The target is a glutaredoxin from Thermodesulfobacteriota, and the binder is an antibody Fv, numbered sequentially along each chain.

Target: MLNRHTLPPERVADARKESLAGEEAWKLLAGAREILVAKGKTYQVFDPRTDSKEAILAQALGRTGNLRAPTLRIGDRLLVGFSDSLYSQLVE

Starting design: VH: EVQLVESGGGLVQPGGSLRLSCAASGFTYRIYNSHWVRQAPGKGLEWVASISGNGDSTSYADSVKGRFTISADTSKNTAYLQMNSLRAEDTAVYYCARSTRNRVDFSGQQLHIFQYWGQGTLVTVSS VL: DIQMTQSPSSLSASVGDRVTITCRASQSDDLFVAWYQQKPGKAPKLLIYSDDELHSGVPSRFSGSRSGTDFTLTISSLQPEDFATYYCQQQTYFPLTFGQGTKVEIK

Computed backbone of the complex, before any changes:
């Protein structure tokens, strides 16, 4: 659970400016301690050291094979597909 | 390929005991929650018990509390249901099912999505 | 405990018909619902989870929706292989509960 005293989120992927795909997307994802992937009204939590690359990419990449936007970094966590409104719901 | 295989069903007299097993293979996530769901002949589905993938948390339907015990052996990728003090109304096909433990709503509540099912094992409790 | 009241208990329809099955949760609109198909002698099969998310490999004629505590499974154009019993399940709070089932028969 994120705390209001944590570091502010850093936007890592923007729909218009960052197009991370394939191994570049995986390099970013694999470096995280924890990956949260938004899925409708829920999210999935992955640990890249123990969950399979294929399972993570199946959820974190969009139909074009690019990392879903927006993607936020908070410390060593990545939040994939988290709009500002979804992030607000998570930290409330 | 993901598979769940139940075993241990059979005919038992009222008051008897039976232990069901659910062996799993082919899963890509590290931790799954395990569940037992039963279906009496001609009837609907009834959730029976659940255990978290690391074994820390268990839950039971009121109809089986105190009589049934769910457990898991992660080294064997197998879940178990120990059924004691069996009654005629426990007669059913028992399915094992698995859900990922990592799907969460935004309030932090885990969702139990029964994505994987075994083919079931029949338990008959009869004199 | 959250009761799931499923209706109708059975229905008869023709190939090509639109079929709608409803579940109502007895309380709370902060839960999620899954839908399962079960054919005679077989284990249940997941169709829809999280109210409206289609499970991989399930034909697009199946869809789910919700309005408050009312949840709906729709088959847009019934096919012969859709003859089965359908169950809703609330997937959020223990005890996990199923609806009573809806048997769909082809007329």
């Amino acid at each position: 659970m994120l705390n209001r005293h944590t570091l502010p989120p850093e936007r890592v992927a923007d729909a218009r400016k960052e197009s991370l795909a394939g191994e570049e997307a995986w390099k970013l994802l694999a470096g995280a301690r924890e990956i949260l992937v938004a899925k409708g009204k829920t999210y999935q939590v992955f640990d890249p050291r123990t969950d399979s690359k294929e399972a993570i990419l199946a959820q974190a990449l969009g139909r074009t094979g690019n990392l879903r936007a927006p993607t936020l970094r908070i410390g060593d966590r990545l939040l994939v597909g988290f709009s500002d409104s979804l992030y607000s719901q998570l930290v409330e | 390929e993901v598979q769940l295989v139940e075993s241990g069903g059979g005919l038992v007299q009222p008051g008897g005991s039976l232990r069901l097993s659910c062996a799993a293979s082919g899963f890509t996530y590290r931790i799954y929650n395990s569940h037992w769901v039963r279906q009496a002949p001609g009837k609907g589905l009834e959730w029976v018990a659940s255990i978290s993938g690391n074994g820390d948390s268990t839950s039971y339907a009121d109809s089986v509390k105190g009589r049934f015990t769910i457990s898991a052996d992660t080294s064997k990728n197998t879940a178990y249901l120990q059924m004691n003090s069996l009654r005629a109304e426990d007669t059913a096909v028992y399915y094992c099912a698995r859900s990922t433990r990592n799907r969460v709503d935004f309030s932090g509540q885990q969702l139990h999505i029964f994505q994987y099912w075994g083919q079931g094992t029949l338990v008959t409790v009869s004199s | 405990d959250i009761q799931m009241t499923q209706s109708p208990s059975s229905l008869s329809a023709s190939v090509g018909d639109r079929v709608t099955i409803t579940c109502r949760a007895s309380q709370s609109d902060d839960l999620f619902v899954a839908w399962y198909q079960q054919k005679p002698g077989k284990a249940p099969k997941l169709l829809i989870y999280s109210d409206d998310e289609l499970h991989s490999g399930v034909p697009s004629r199946f869809s789910g929706s919700r309005s408050g505590t009312d949840f709906t499974l729709t088959i847009s154009s019934l096919q012969p292989e859709d003859f089965a019993t359908y169950y809703c399940q609330q997937q959020t709070y223990f005890p996990l509960t199923f609806g009573q089932g809806t048997k769909v028969e082809i007329k």

None of these antibodies was ever made or assayed; the structures and the effects on binding are all computed predictions.

### Heavy-chain F106→D

In the event of heavy-chain F106→D, affinity for the target would probably decrease. F106 sits in CDR-H3, and in the parent its ring packed against target K41, T42, Y43, F82, L86 and Q89, the broadest set of contacts made by any one side chain of the binder. With aspartate there, the model could not settle on a reliable placement, so no substitute contacts can be read. A likely reason is that a short, charged side chain cannot replace an aromatic ring beside residues such as F82 and L86. The parent was kept unchanged.

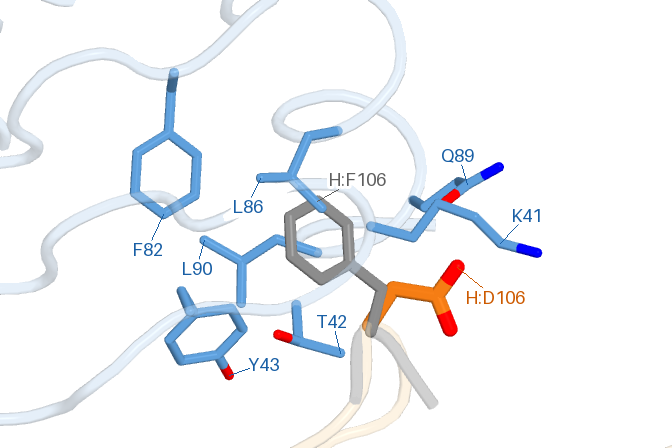
Heavy-chain F106→D, with the old side chain in gray, the new one in orange and target residues K41, T42, Y43, F82, L86, Q89 and L90 in blue. In every panel, a dashed line is a polar contact in that particular model; the text follows the consensus of the predictions, so the two can differ.

### Heavy-chain D105→E

Put simply, heavy-chain D105→E was predicted to make this binder stick to the target less tightly. D105 is the CDR-H3 neighbor of F106, and in the parent it came only marginally close to target K41, T42 and Y43. Glutamate keeps the negative charge and adds one carbon of length, yet the variant's position on the target could not be modeled with confidence. Since the charge was conserved, the extra length is the likelier problem, perhaps because there is little room at this point. The parent again stood, with aspartate at 105.

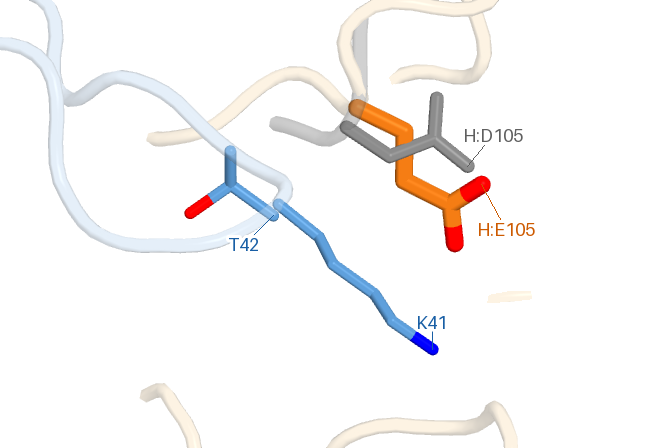
Heavy-chain D105→E, shown with target residues K41 and T42.

### Light-chain F32→Q

What was modeled in this case was light-chain F32→Q, and it appeared to leave binding to the target unaffected. F32, in CDR-L1, packed on target K41 and T42; Q32 made no lasting contact. The binder also shifted on the target. Heavy-chain R103 lost its packing on T42 and Q44, and light-chain E53 lost its packing on K39. In exchange, heavy-chain I31 packed on target A55, while heavy-chain R101 formed a backbone hydrogen bond to Q44 and a salt bridge with D51. The new contacts may have offset the lost ones, which would make this a trade between two poses rather than proof that F32 was idle. The replacement was not carried forward.

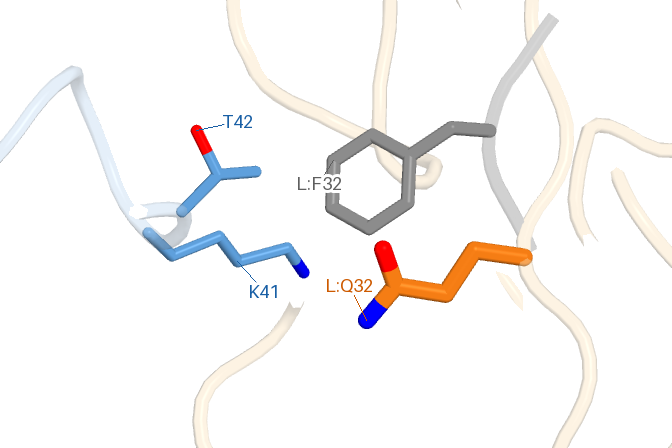
Light-chain F32→Q, shown with target residues K41 and T42.

### Light-chain E53→Y

For light-chain E53→Y, predicted binding to the target was lower. E53 lies in CDR-L2, where it packed on target K39 in the parent. Tyrosine offers a larger, aromatic surface but no negative charge, and the modeling gave no dependable pose from which to read its contacts. The simplest inference is that an acidic side chain suits a lysine better than a neutral ring does. Glutamate stayed at 53 in the parent.

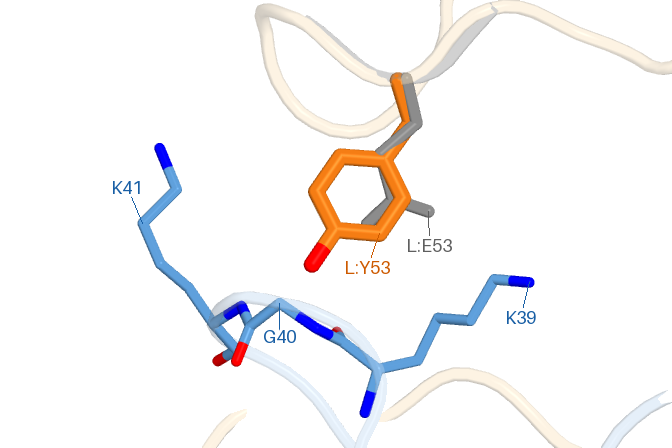
Light-chain E53→Y, with the variant laid onto the earlier design's pose and target residues K39, G40 and K41 shown.

### Heavy-chain F106→S

With heavy-chain F106→S installed, the binder was expected to prove an inferior one. This design returned to the CDR-H3 phenylalanine that packed on target K41, T42, Y43, F82, L86 and Q89. Serine is small and polar, though uncharged, and once more the variant had no trustworthy placement. Aspartate had also failed to hold this position, so negative charge alone is not a sufficient explanation. What both replacements lack is the large nonpolar surface of the ring. The parent kept F106.

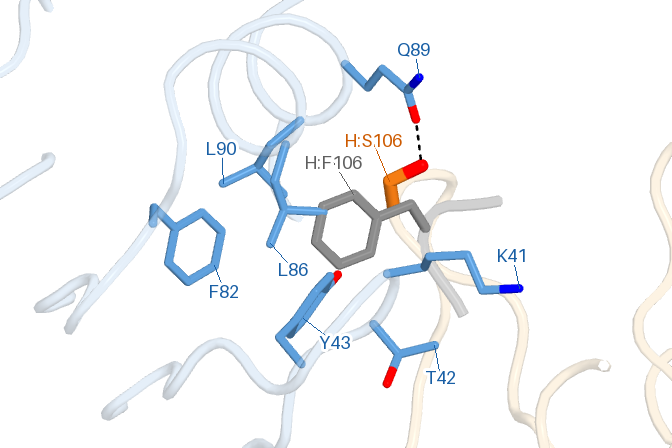
Heavy-chain F106→S, shown with target residues K41, T42, Y43, F82, L86, Q89 and L90.

### Heavy-chain I31→K

In the event of heavy-chain I31→K, affinity for the target would probably increase. Residue 31 is in CDR-H1, and here the contacts offer no explanation: neither the isoleucine of the parent nor the lysine that replaced it held a steady contact with the target. The replacement exchanges a greasy side chain for a long, positively charged one, but nothing in the modeled interface showed what that charge was doing. The design became the new parent, so K31 was carried into what followed.

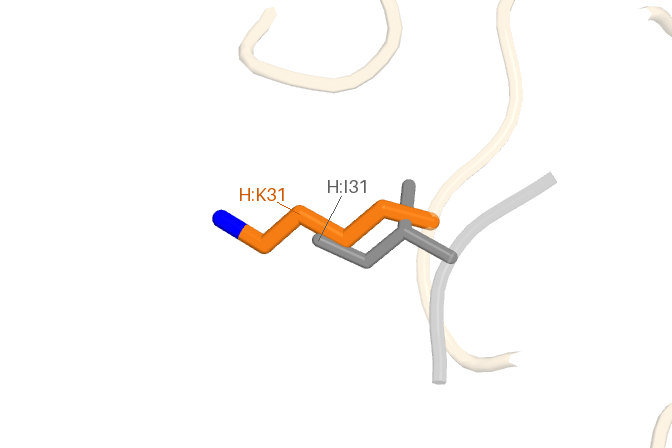
Heavy-chain I31→K, with no target residue close enough to be drawn.

### Heavy-chain T28→I

Put simply, heavy-chain T28→I, added to K31, was predicted to make this binder stick to the target more tightly. T28, also in CDR-H1, had no steady contact in the parent, and I28 gained only a marginal one with target T50. The clearer change was at its neighbor: heavy-chain K31 now formed a hydrogen bond to T50. The benefit may therefore have come less from the isoleucine's own touch than from a better-engaged K31, although the contacts cannot prove it. The new parent carried both I28 and K31.

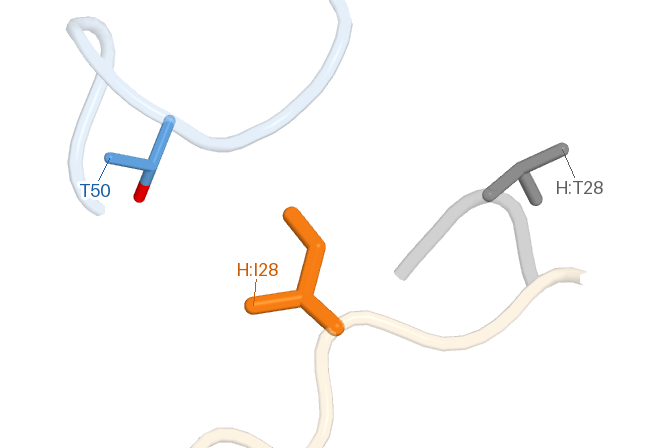
Heavy-chain T28→I, with the old binder laid onto the new pose and target residue T50 shown.

### Heavy-chain F106→D in the new parent

What was modeled in this case was heavy-chain F106→D again, now alongside I28 and K31, and it appeared to impair binding to the target severely. In this parent F106 packed on target K41, T42, Y43, F82, L86 and Q89, and on L90 as well. Aspartate again left the complex without a reliable pose. The improved CDR-H1 did not make up for the missing ring, which fits the idea that this part of the target needs nonpolar bulk. The parent was unchanged.

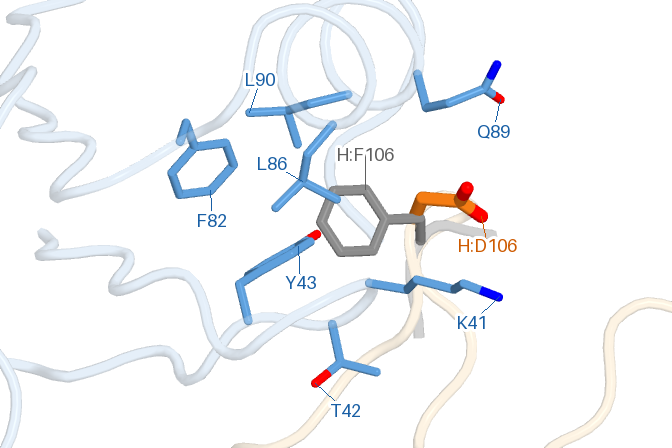
Heavy-chain F106→D in the parent carrying I28 and K31, shown with target residues K41, T42, Y43, F82, L86, Q89 and L90.

### Heavy-chain F106→N

For heavy-chain F106→N, predicted binding to the target was much lower. Asparagine is close to aspartate in size but carries no charge, so it makes a useful comparison. It too gave no pose firm enough to interpret, in place of the parent's packing on target K41, T42, Y43, F82, L86, Q89 and L90. Removing the charge did not rescue the position, and the shared fault of the small polar replacements seems to be the loss of aromatic surface. F106 remained in the parent.

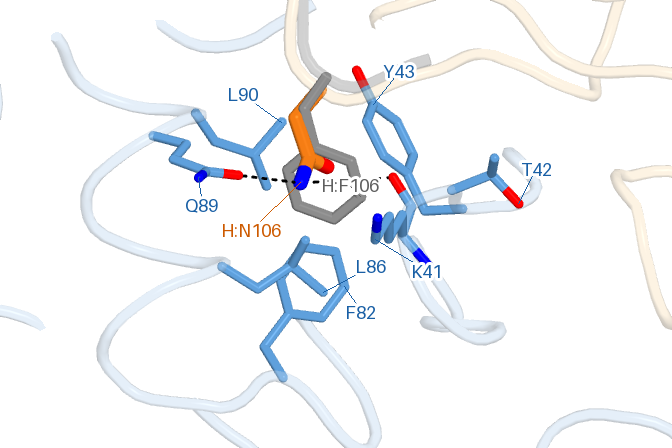
Heavy-chain F106→N, shown with target residues K41, T42, Y43, F82, L86, Q89 and L90.

### Heavy-chain D105→F

With heavy-chain D105→F installed, the binder was expected to prove a far inferior one. Yet F105 was not short of contacts. Where D105 had only grazed target K41, T42 and Y43, the phenylalanine packed on A38, K41, T42, Y43, F82, L86 and L90, and its backbone hydrogen-bonded with that of K41. The binder moved to allow this. Heavy-chain R101 and R103 gained backbone hydrogen bonds with V45 and Y43, and R103 packed on Y43, but K31 lost its hydrogen bond to T50 and its salt bridge with D51, and N102 lost its backbone hydrogen bond with V45. The new packing probably did not repay those polar losses. The parent kept D105.

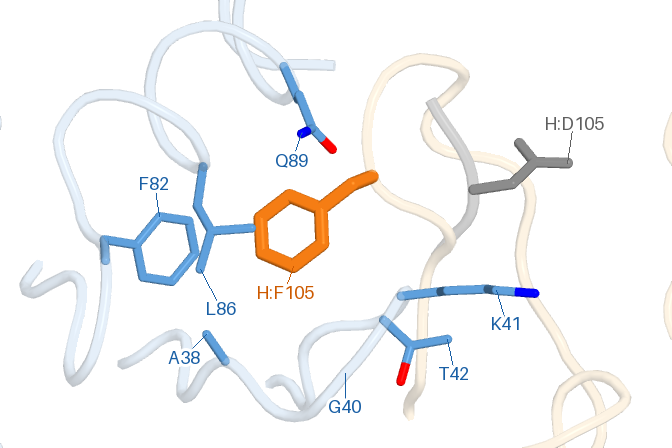
Heavy-chain D105→F, with the old binder laid onto the new pose and target residues A38, G40, K41, T42, F82, L86 and Q89 shown.

### Heavy-chain F106→Y

In the event of heavy-chain F106→Y, affinity for the target would probably stay put. Tyrosine keeps the aromatic ring and adds a hydroxyl group. Y106 still packed on target K41, T42, Y43, F82, Q89 and L90, giving up only the contact with L86. Among the replacements at this position, this was the one that retained a ring, and the one that held its ground, which supports aromatic surface as the key requirement. With no predicted gain, phenylalanine stayed in the parent.

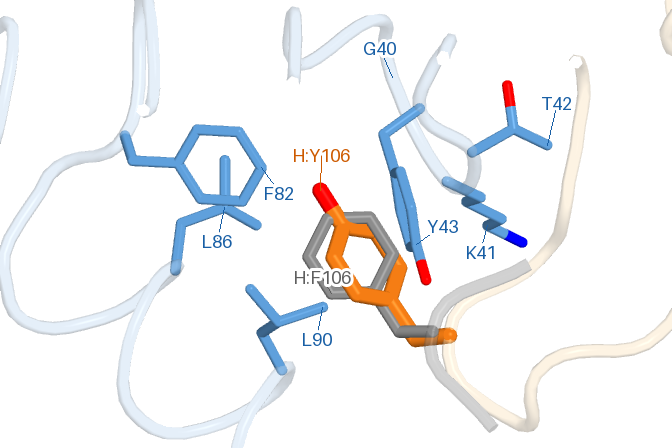
Heavy-chain F106→Y, shown with target residues G40, K41, T42, Y43, F82, L86 and L90.

### Heavy-chain N102→P

Put simply, heavy-chain N102→P was predicted to make this binder stick to the target much less tightly. In the parent, N102 in CDR-H3 met target V45 in three ways: a hydrogen bond between the two backbones, another from its side chain to the V45 backbone, and packing. The proline variant had no pose that could be relied on. Proline lacks a polar side chain and stiffens the backbone, so it was probably unable to reproduce this pairing. The parent retained N102.

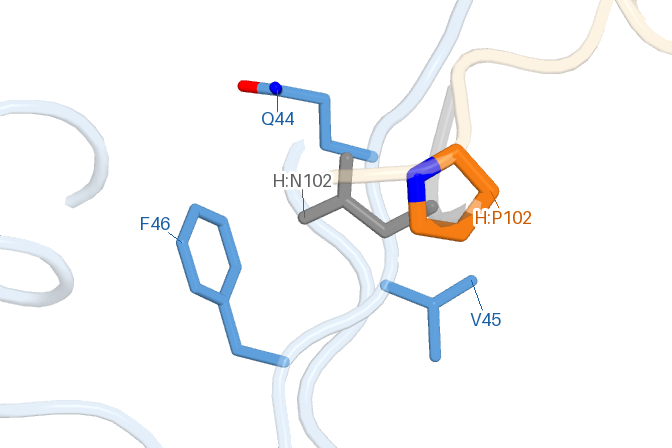
Heavy-chain N102→P, shown with target residues Q44, V45 and F46.

### Heavy-chain R103→E

What was modeled in this case was heavy-chain R103→E, and it appeared to impair binding to the target. R103, in CDR-H3, hydrogen-bonded to target T42 and packed on T42 and Q44. E103 kept only Q44, through a hydrogen bond and packing. On the light chain, E53 lost its packing and salt bridge with target K39, while Y49 gained a hydrogen bond to K39 and packed on it. The likely cost was the loss of T42 together with a charged pair at K39. The parent kept R103.

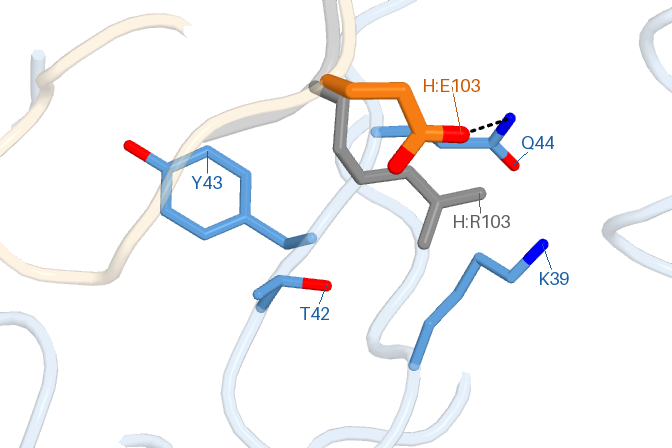
Heavy-chain R103→E, shown with target residues K39, T42, Y43 and Q44.

### Heavy-chain S107→Y

For heavy-chain S107→Y, predicted binding to the target was lower. S107 follows F106 in CDR-H3 but had no steady contact with the target, and neither did Y107. The contacts therefore do not explain the result. A bulky ring beside F106 might disturb the loop, but nothing in the model shows that directly. Serine stayed in the parent.

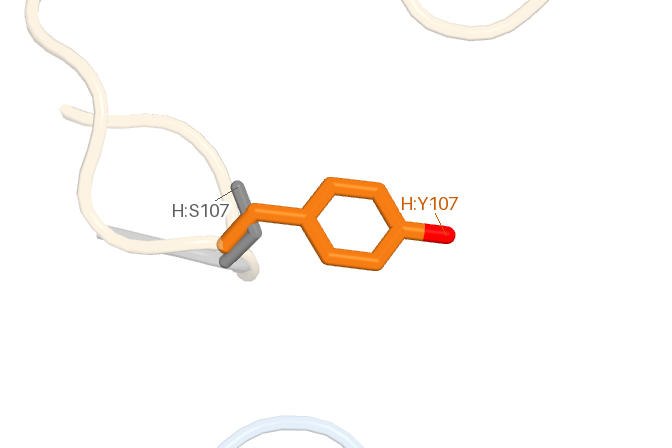
Heavy-chain S107→Y, with no target residue close enough to be drawn.

### Heavy-chain V104→F

With heavy-chain V104→F installed, the binder was expected to prove a superior one. V104, in CDR-H3, paired with target Y43 through a backbone hydrogen bond and packed on it. F104 kept both interactions and extended its packing to V45. There were costs: heavy-chain L111 lost its packing on T42, and light-chain R66 came close to K41, which has the same charge. The larger nonpolar surface on Y43 and V45 probably outweighed them. This design became the parent, carrying I28, K31 and F104.

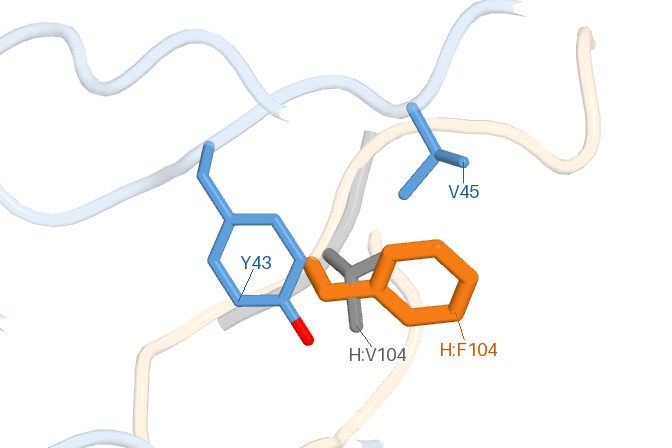
Heavy-chain V104→F, shown with target residues Y43 and V45.

### The best design and its lessons

The best design overall combined heavy-chain T28→I + I31→K + V104→F, and its predicted binding was far better than that of the starting design.

Best design: VH: EVQLVESGGGLVQPGGSLRLSCAASGFIYRKYNSHWVRQAPGKGLEWVASISGNGDSTSYADSVKGRFTISADTSKNTAYLQMNSLRAEDTAVYYCARSTRNRFDFSGQQLHIFQYWGQGTLVTVSS VL: DIQMTQSPSSLSASVGDRVTITCRASQSDDLFVAWYQQKPGKAPKLLIYSDDELHSGVPSRFSGSRSGTDFTLTISSLQPEDFATYYCQQQTYFPLTFGQGTKVEIK

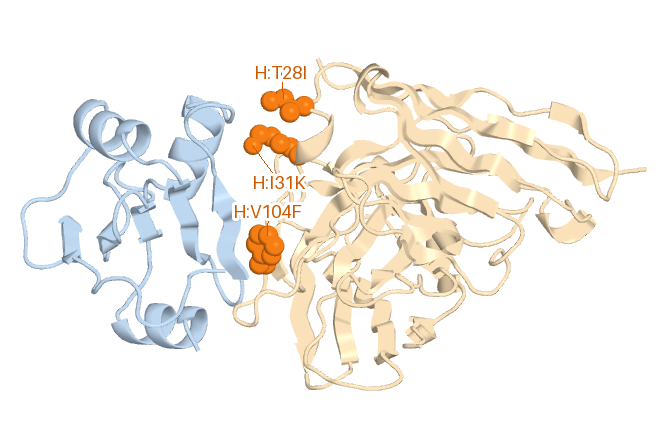
The whole complex, with the target in pale blue, the binder in pale orange and the side chains that differ from the starting design as orange spheres.

The predictions favor a binder that reads this target mainly through CDR-H3. At heavy-chain 106 they favor an aromatic ring against F82, L86, L90 and the neighboring strand: tyrosine matched phenylalanine, while aspartate, serine and asparagine all fell short. At 104 they favor a large nonpolar side chain that reaches Y43 and V45. At 102, asparagine suits the V45 backbone and proline is best avoided. At 103, arginine serves T42 and Q44 better than glutamate.

Position 105 should stay small, since both longer and bulkier replacements were predicted to weaken binding. Tyrosine at 107 is also disfavored, for reasons the contacts leave open.

Around the edge, charge matters. Lysine at heavy-chain 31 ended up bonded to T50 and paired with D51, though its first gain came before any such contact was visible, and isoleucine at 28 may help mainly by supporting it. Light-chain E53 suits K39, where tyrosine did not. Light-chain F32 is less certain, because glutamine was tolerated only with a shifted pose. The approach of R66 to K41 remains a blemish in the best design, and positive charge near that lysine is worth avoiding.